# Nanobody substitutions against a Sulfurihydrogenibium DUF2203 protein

Target, a DUF2203 domain-containing protein from Sulfurihydrogenibium: MYKFFTVKEANAILPQIKVLVEEIAEKRDEIYYNIARYEELADSEEKTDKEDLEMMYAKSMVMMLESEIKEIIETIQNFGVLVKGIDPVIVDFPSKNDEEDIFLCWKEDEEEIMYWHGINEGFKGRKPISLLKNPPRRSFYNF

Starting nanobody (VHH): QVQLQESGGGLVQPGGSLRLSCAASGTKHITFIMGWYRQAPGKERELVASILLLGITNYAESVEGRFTISRDNVKNTLYLQMNSLKPEDTAMYYCRDLNSGSWGQGTQVTVSS

Modelled complex:
């Protein structure tokens, strides 16, 4: 069952989505830090037992952080939206343009919902919301 | 450091499918982030898709919904399932270990009638 968002409805939930996306961004940065640390230690020709343990810890941190991001993605998607990546985070809100199914599209750090694209066009095909012809006045479920 | 070997390229009609493979060998490093890149003639190499160790993915806009990246951590193999191929997908495709920066040799994909 799909929910179709108006621009107003999408903007109304966007503050909650932004908090979750900020958590993803922080955990993504921690993943990159731990990968860099792992690579730094892995380049050493001779490793102590402490360095081996530190490498195992970095690997475990990366796996834990990725798992936590997966849980956050599920929480975001429970709003009836789609997460299309995590670097950058892109969130697509099912919507309508007249009779056509579209996505309202938000990218990490954008202030508000400003763009949309057709189902098959993706982020690169984004158009300003000013070009919407007959957006739905209220959300409804697609049966 | 890590050695990467691509396979599965070839000639395919528009709308067709191909599956690329990349075998990683010659190292005991963990490949935390793997990716597929492509380079069309006269263009710069661009990221097509990437995947983290536990399967979180990122896709270039031009392939989202049509391509699927996956990995088998037991076999140390990276895959790219390419569906609904278009002439603009024609390029040399490269596997990359993003944390070490190592590249494979590439495999050609040509989409033509």
């Amino acid at each position: 069952m799909y929910k179709f968002f108006t621009v107003k409805e999408a903007n109304a939930i966007l503050p909650q989505i932004k908090v979750l996306v900020e958590e993803i961004a922080e955990k993504r940065d921690e993943i990159y830090y731990n990968i860099a640390r792992y690579e730094e230690l892995a380049d050493s020709e001779e490793k102590t037992d402490k360095e081996d343990l530190e490498m195992m810890y970095a690997k475990s941190m990366v796996m834990m952080l990725e798992s936590e991001i997966k849980e956050i993605i599920e929480t975001i998607q429970n709003f009836g939206v789609l997460v299309k990546g995590i670097d950058p985070v892109i969130v697509d809100f099912p919507s309508k343009n007249d009779e056509e199914d579209i996505f309202l599209c938000w990218k990490e750090d954008e202030e508000e919902i400003m763009y949309w694209h057709g189902i098959n066009e993706g982020f690169k095909g984004r158009k300003p919301i000013s070009l919407l012809k007959n957006p739905p006045r209220r959300s409804f479920y697609n049966f | 450091q890590v050695q990467l070997q691509e396979s599965g390229g070839g000639l395919v009609q528009p709308g067709g499918s191909l599956r690329l493979s990349c075998a990683a060998s010659g190292t005991k490093h963990i490949t935390f982030i793997m990716g597929w890149y492509r380079q069309a003639p006269g263009k710069e190499r661009e990221l097509v898709a990437s995947i983290l160790l536990l399967g979180i993915t990122n896709y270039a806009e031009s392939v989202e919904g049509r391509f699927t990246i996956s990995r088998d951590n037991v076999k140390n193999t990276l895959y790219l399932q390419m569906n609904s191929l278009k002439p603009e997908d024609t390029a040399m495709y490269y596997c990359r270990d993003l944390n070490s920066g190592s590249w494979g040799q590439g495999t050609q994909v040509t989409v033509s009638s």

The site is mostly helical. The nanobody's CDR1 and CDR3 meet the target around Ile35, Tyr38 and Glu39, while CDR2 lies along Met63, Glu66 and Lys70 and reaches the loop carrying Ile86 and Asp87.

All structures and binding effects here are computed and would need testing in the lab. Numbering runs sequentially along each chain, without an antibody scheme. Each candidate is compared with its parent, the best design so far.

## I56D

Computed binding drops sharply with I56D. In CDR2, Ile56 rests against the target's Glu66, Ile69, Lys70 and Ile86, whereas the aspartate version has no dependable placement. Putting negative charge on a hydrophobic patch beside Glu66 is probably costly.

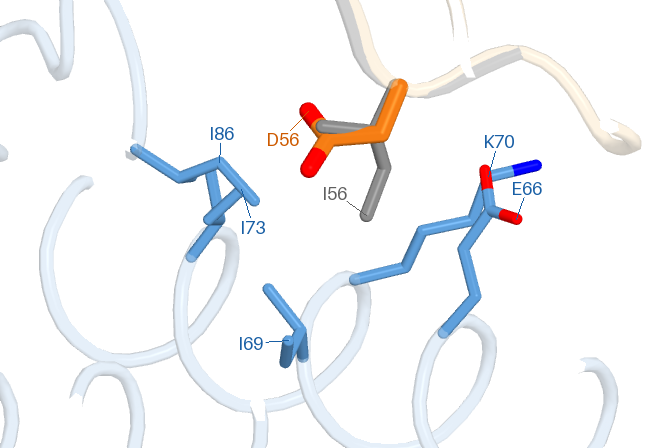
I56D overlaid on the parent's pose near target Glu66, Ile69 and Ile86, with the old side chain gray, the new one orange and target residues blue. These views use one predicted model apiece and draw its polar contacts as dashes; the text follows the consensus of the predictions, so the two can differ.

## I33N

I33N underperforms badly in silico, leaving the binding mode uncertain. The parent's Ile33, in CDR1, contacts the target's Tyr32 and Ile35. Polar asparagine may suit those neighbours poorly, or unsettle the nanobody's own packing.

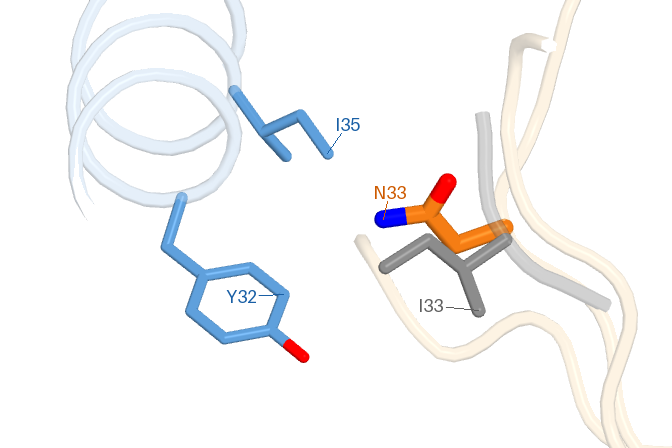
I33N overlaid on the parent's pose beside target Tyr32 and Ile35.

## K28L, I30T, L54Y and N58Y

Together these make the modelled interaction much weaker, with no reliable docking. In the parent, Lys28 grazes target Tyr38, Ile30 meets Tyr38 and Lys59, Leu54 covers Met63 and Glu66, and Asn58 hydrogen-bonds to the Ile86 and Asp87 backbone. The tyrosines might crowd CDR2, but no substitution is isolated.

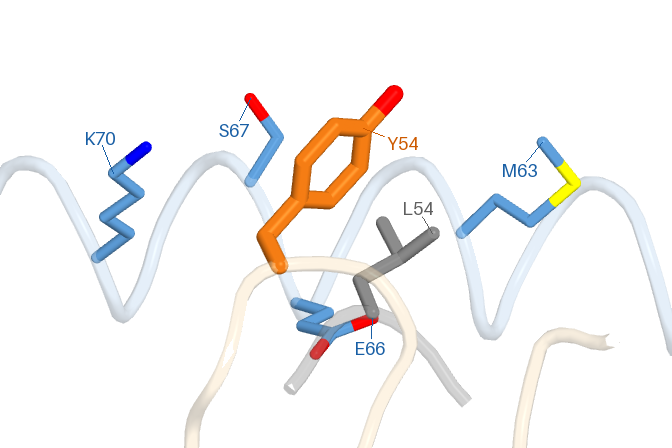
L54Y near target Met63, Glu66, Ser67 and Lys70.

## K28G, I33A, L52F and N58E

The modelled interface deteriorates severely with this set, and the new contacts cannot be trusted. Alanine trims the Ile33 side chain, phenylalanine adds bulk where Leu52 meets target Glu66, and Glu58 could repel target Asp87. Any of these might contribute.

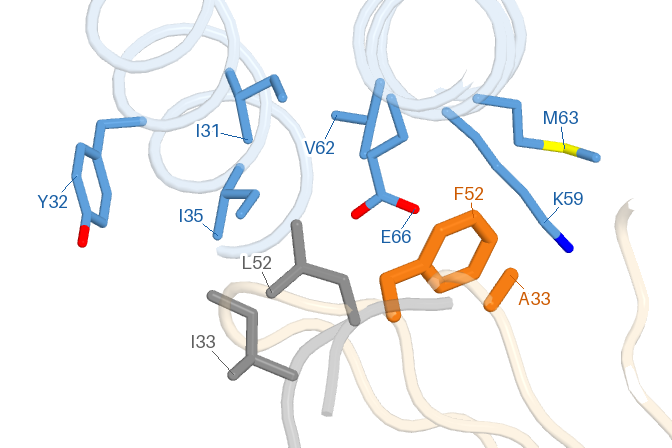
L52F and I33A with target Ile31, Tyr32, Ile35 and Glu66.

## I30V, I33P, I56T and S100G

This combination is predicted to diminish binding greatly, and yields no credible complex. Threonine offers less hydrophobic surface to target Ile69 and Ile86, while Pro33 could distort the nanobody's backbone. The effects of shortening Ile30 and removing Ser100, which skims target Glu39, cannot be separated out.

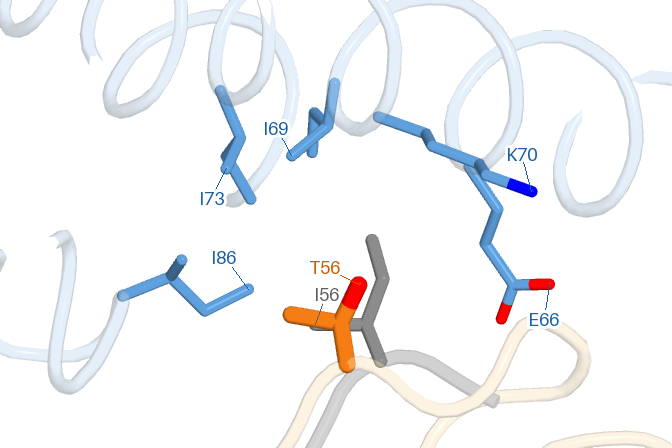
I56T among target Glu66, Ile69, Lys70 and Ile86.

## H29R

H29R outperforms the starting design in silico and becomes the parent. His29, in CDR1, only brushes target Glu39. Arginine forms salt bridges with Glu39 and Asp43, lies against Ala42 and hydrogen-bonds to its backbone, so a long, positive side chain appears to suit this acidic patch.

Elsewhere, the nanobody's Ile30 gains a backbone hydrogen bond with Tyr38, and Leu54 picks up target Ser67.

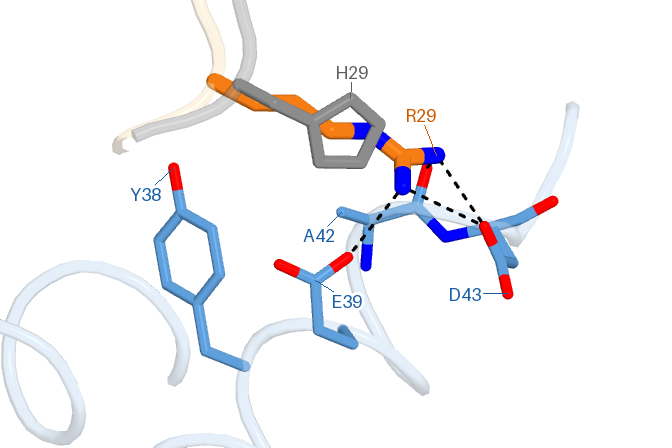
H29R beside target Glu39, Ala42 and Asp43.

## G55A

With G55A, computed binding goes down steeply. The backbone hydrogen bond to target Glu66 survives, but Leu54 loses Ser67 and framework Glu61 loses target Lys124. Glycine allows backbone angles that alanine resists, so the methyl group may strain CDR2 and shift the wider fit.

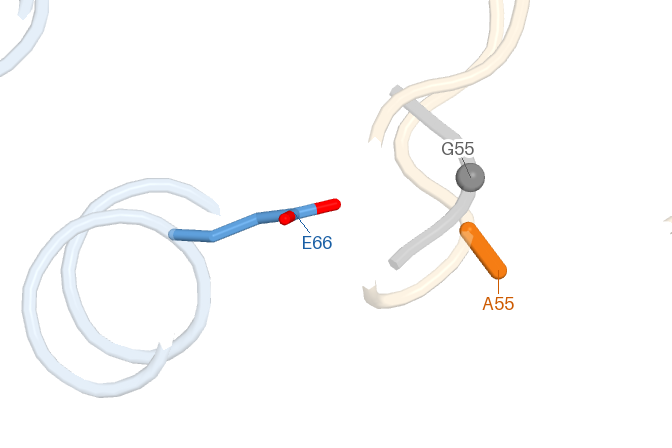
G55A next to target Glu66.

## L52D

L52D leaves the modelled interaction far weaker and its geometry unresolved. Leu52 sits against target Glu66, so aspartate would bring like charges together where the CDR2 backbone anchors. Repulsion is a likely explanation.

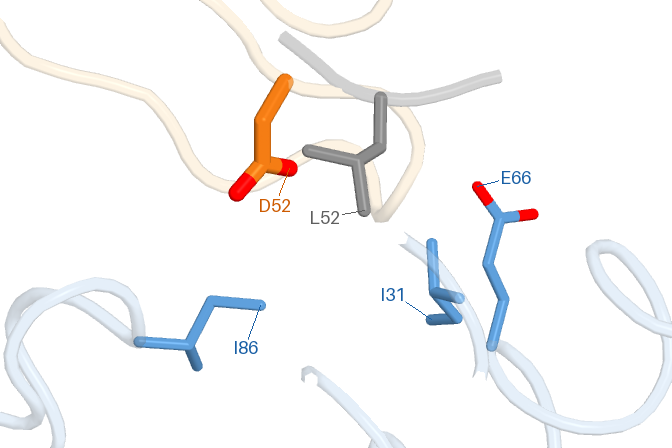
L52D near target Ile31, Glu66 and Ile86.

## R29K, L52S, L54M and N58S

Computed binding is essentially unchanged by this set, so the H29R parent stays. Lys29 keeps the salt bridges to target Glu39 and Asp43 but drops the Ala42 hydrogen bond. Ser52 hydrogen-bonds to Glu66, and Met54 retains leucine's contacts with Met63, Glu66 and Lys70.

Ser58 makes no lasting contact, Ile33 loses its packing, and Gly55 loses its bond to Glu66. Gains and losses may be cancelling.

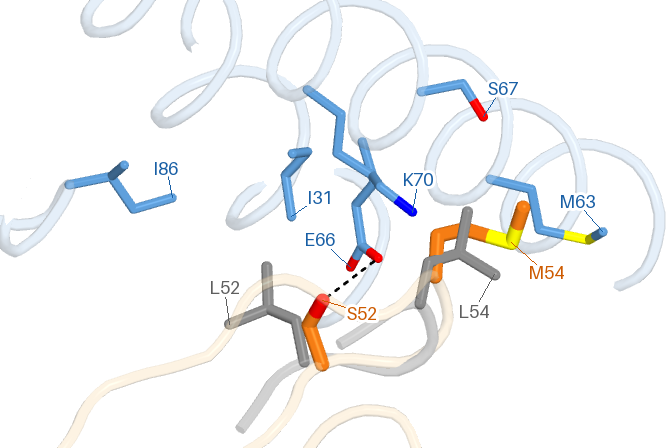
L54M and L52S around target Met63, Glu66 and Lys70.

## I56K

I56K is predicted to diminish binding heavily, with no trustworthy pose. Lysine might pair with target Glu66, but would also approach Lys70 and the hydrophobic Ile69 and Ile86. Since aspartate fares similarly, this spot seems to favor a nonpolar side chain over either charge.

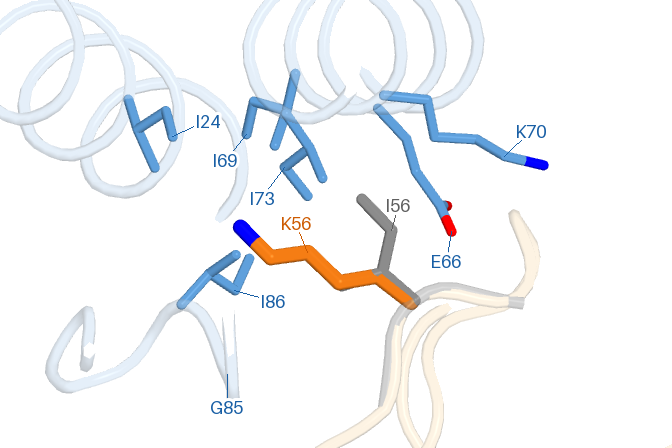
I56K overlaid on the parent's pose near target Glu66, Ile69, Lys70 and Ile86.

## N58R

The modelled interface deteriorates drastically with N58R, and the nanobody cannot be placed reliably. Asn58's compact amide hydrogen-bonds to the target's Ile86 backbone. Arginine may be too long for that space, despite the nearby negative charge of Asp87.

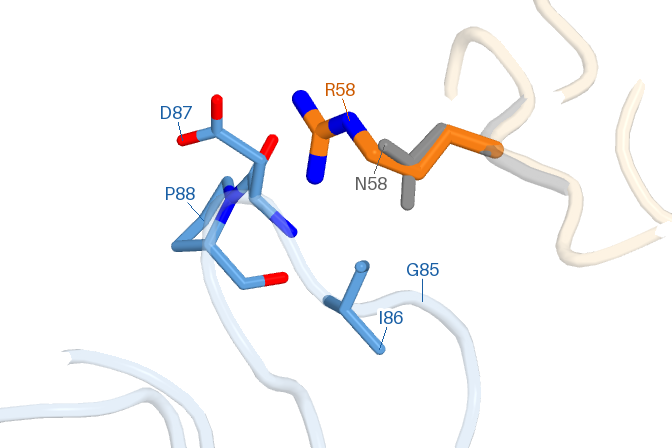
N58R overlaid on the parent's pose at target Gly85 through Pro88.

## N99G

Computed binding goes up with N99G, which joins H29R in the parent. In CDR3, Asn99 contacts target Ile35 and hydrogen-bonds to Glu39, while glycine hardly reaches either. The nanobody's Ile33 also loses its packing, and Asp97 ends up near the like-charged Glu39. These contacts do not explain the gain, though a more relaxed CDR3 backbone might.

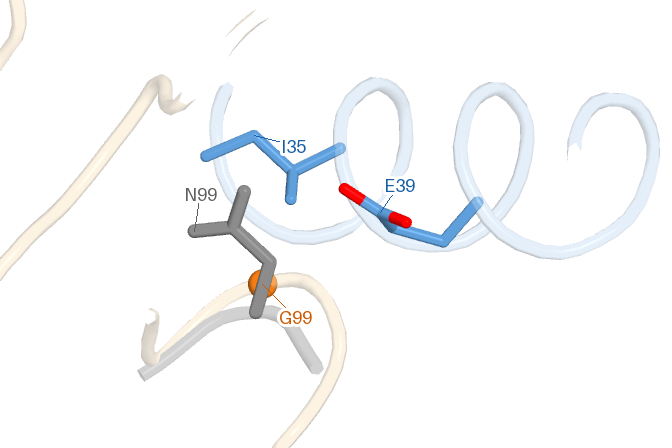
N99G beside target Ile35 and Glu39.

## L54V, I56Q, N58I and G99A

This candidate underperforms by a wide margin in silico and has no well-defined binding mode. Valine shortens the side chain over target Met63, glutamine brings polarity to Ile69 and Ile86, and Ile58 lacks an amide for the target's loop backbone. Ala99 also restricts CDR3, so the cause remains open.

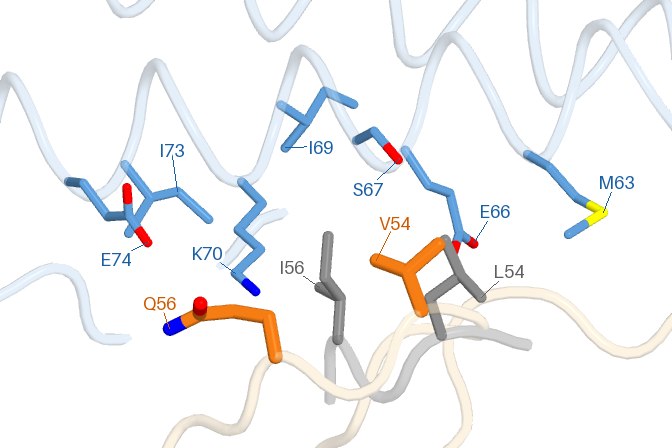
L54V and I56Q along target Met63, Glu66, Ile69 and Lys70.

## K28D

The modelled interaction holds about steady with K28D, and the parent is retained. Both lysine and aspartate only skim target Tyr38, which probably explains why reversing the charge matters so little. The nanobody's Leu52 gains contact with target Ile31, without clear benefit.

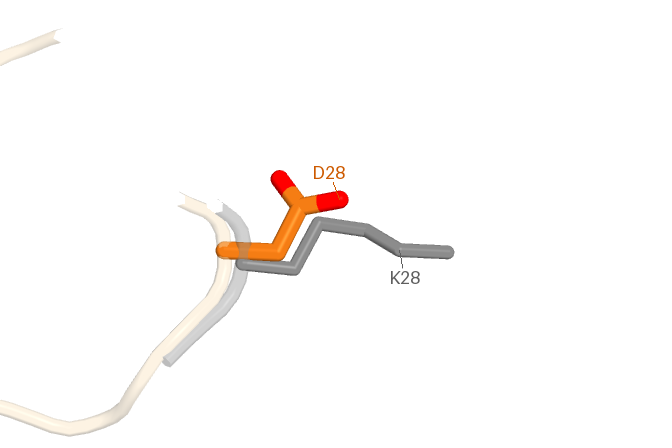
K28D, with no target residue near enough to draw.

## F32Y

F32Y makes the modelled interaction much weaker. Phe32, in CDR1, nestles among the target's Ile35, Tyr38, Lys59 and Val62, but tyrosine keeps only Ile35. In CDR2, Leu53 loses target Met63 and Leu54 loses Ser67. The pocket apparently has no room or partner for the added hydroxyl.

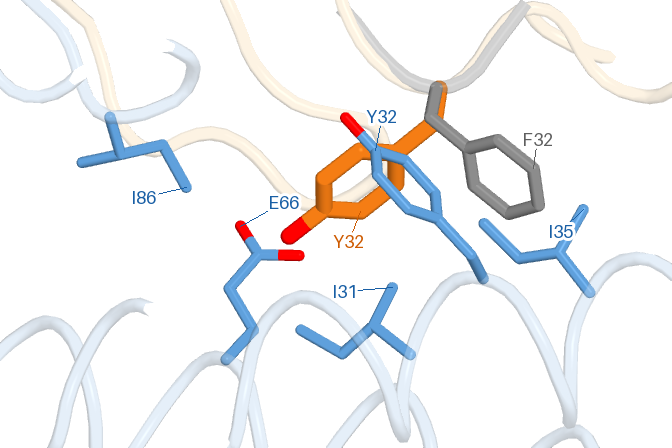
F32Y near target Ile31, Tyr32 and Ile35, with the parent laid onto the new pose.

## K28D, I30T, I33L and S100N

These substitutions are predicted to boost binding, and all are carried forward. Thr30 gives up isoleucine's packing against target Tyr38 but keeps the backbone bond and adds a hydrogen bond to Lys59. Asn100 settles against Glu39, which serine only grazes.

Asp28 and Leu33 remain marginal contacts, and Leu52 again reaches target Ile31. The new contacts are plausible contributors, but the credit belongs to the set.

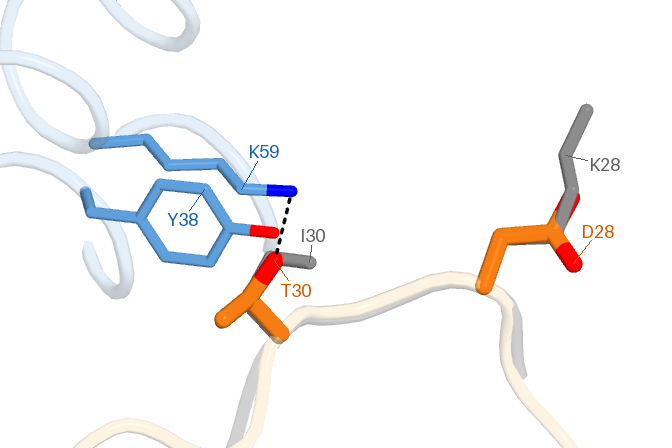
I30T and K28D with target Tyr38 and Lys59.

## N58L

Computed binding goes down with N58L. Leucine trades asparagine's hydrogen bonds to the target's Ile86 and Asp87 backbone for packing against Tyr32 and Asp87, and the nanobody shifts.

Its Leu33 gains target Ile35 and its Tyr37 gains Glu39, but Arg29 loses Ala42 and the Glu39 salt bridge. Leucine's hydrophobic surface may draw the nanobody into a less favorable register.

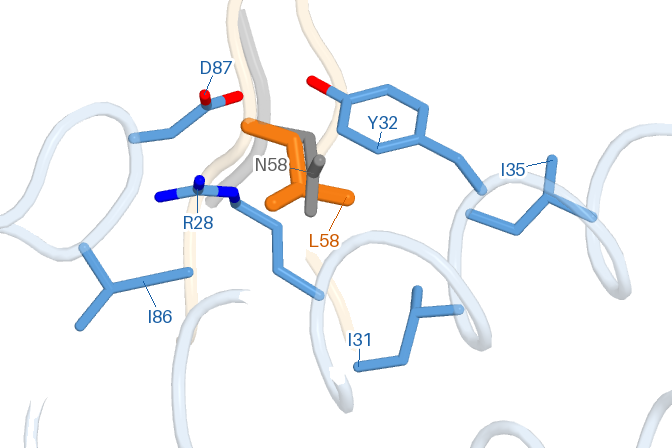
N58L near target Tyr32, Ile86 and Asp87, with the parent laid onto the new pose.

## R29K, L52R, I56R and N100R

The modelled interface deteriorates greatly with this set, and no convincing pose emerges. Arginines replace residues that contact target Ile31 and Glu66 (Leu52), Ile69 and Ile86 (Ile56), and Glu39 (Asn100). Lys29 is tolerated in an earlier combination, and I56K makes Arg56 a suspect, though its effect is not isolated.

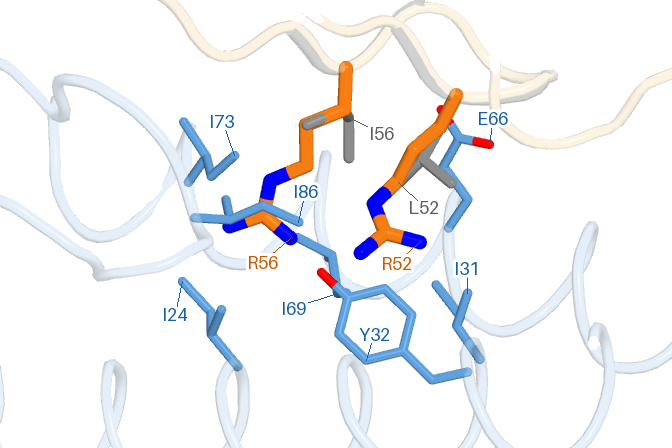
I56R and L52R overlaid on the parent's pose near target Ile31, Glu66, Ile69 and Ile86.

## What this target wants from a binder

The best design carries K28D, H29R, I30T, I33L, N99G and S100N. It far outperforms the start in silico, with a confidently predicted interface.

Final nanobody: QVQLQESGGGLVQPGGSLRLSCAASGTDRTTFLMGWYRQAPGKERELVASILLLGITNYAESVEGRFTISRDNVKNTLYLQMNSLKPEDTAMYYCRDLGNGSWGQGTQVTVSS

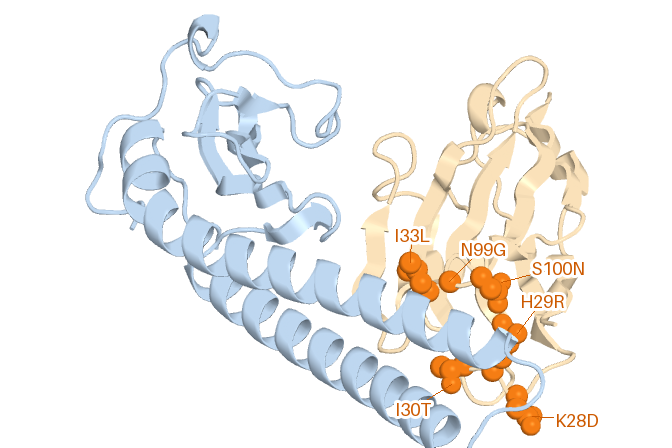
The final complex, with the target pale blue, the nanobody pale orange and substituted side chains as orange spheres.

In CDR1, the predictions favor a long, positive residue at 29 for the target's Glu39 and Asp43, and phenylalanine at 32 for the pocket by Ile35 and Val62. Threonine at 30 can bond to target Lys59, and position 28 accepts either charge. Position 33 seems to prefer a hydrophobic residue, even with little target contact.

In CDR2, they favor a backbone that hydrogen-bonds to target Glu66, with hydrophobic side chains at 53 and 54 over Met63, glycine at 55 and isoleucine at 56. Asparagine at 58 suits the target's loop backbone, although serine is tolerated there and at 52 in combination.

In CDR3, glycine is preferred to asparagine at 99. Framework Glu61 and Glu64, never varied here, contact the target's Lys124 and Lys84 respectively.

The predictions argue against charge at 56, aspartate at 52, asparagine at 33, arginine or leucine at 58, and even small additions to Phe32 or Gly55.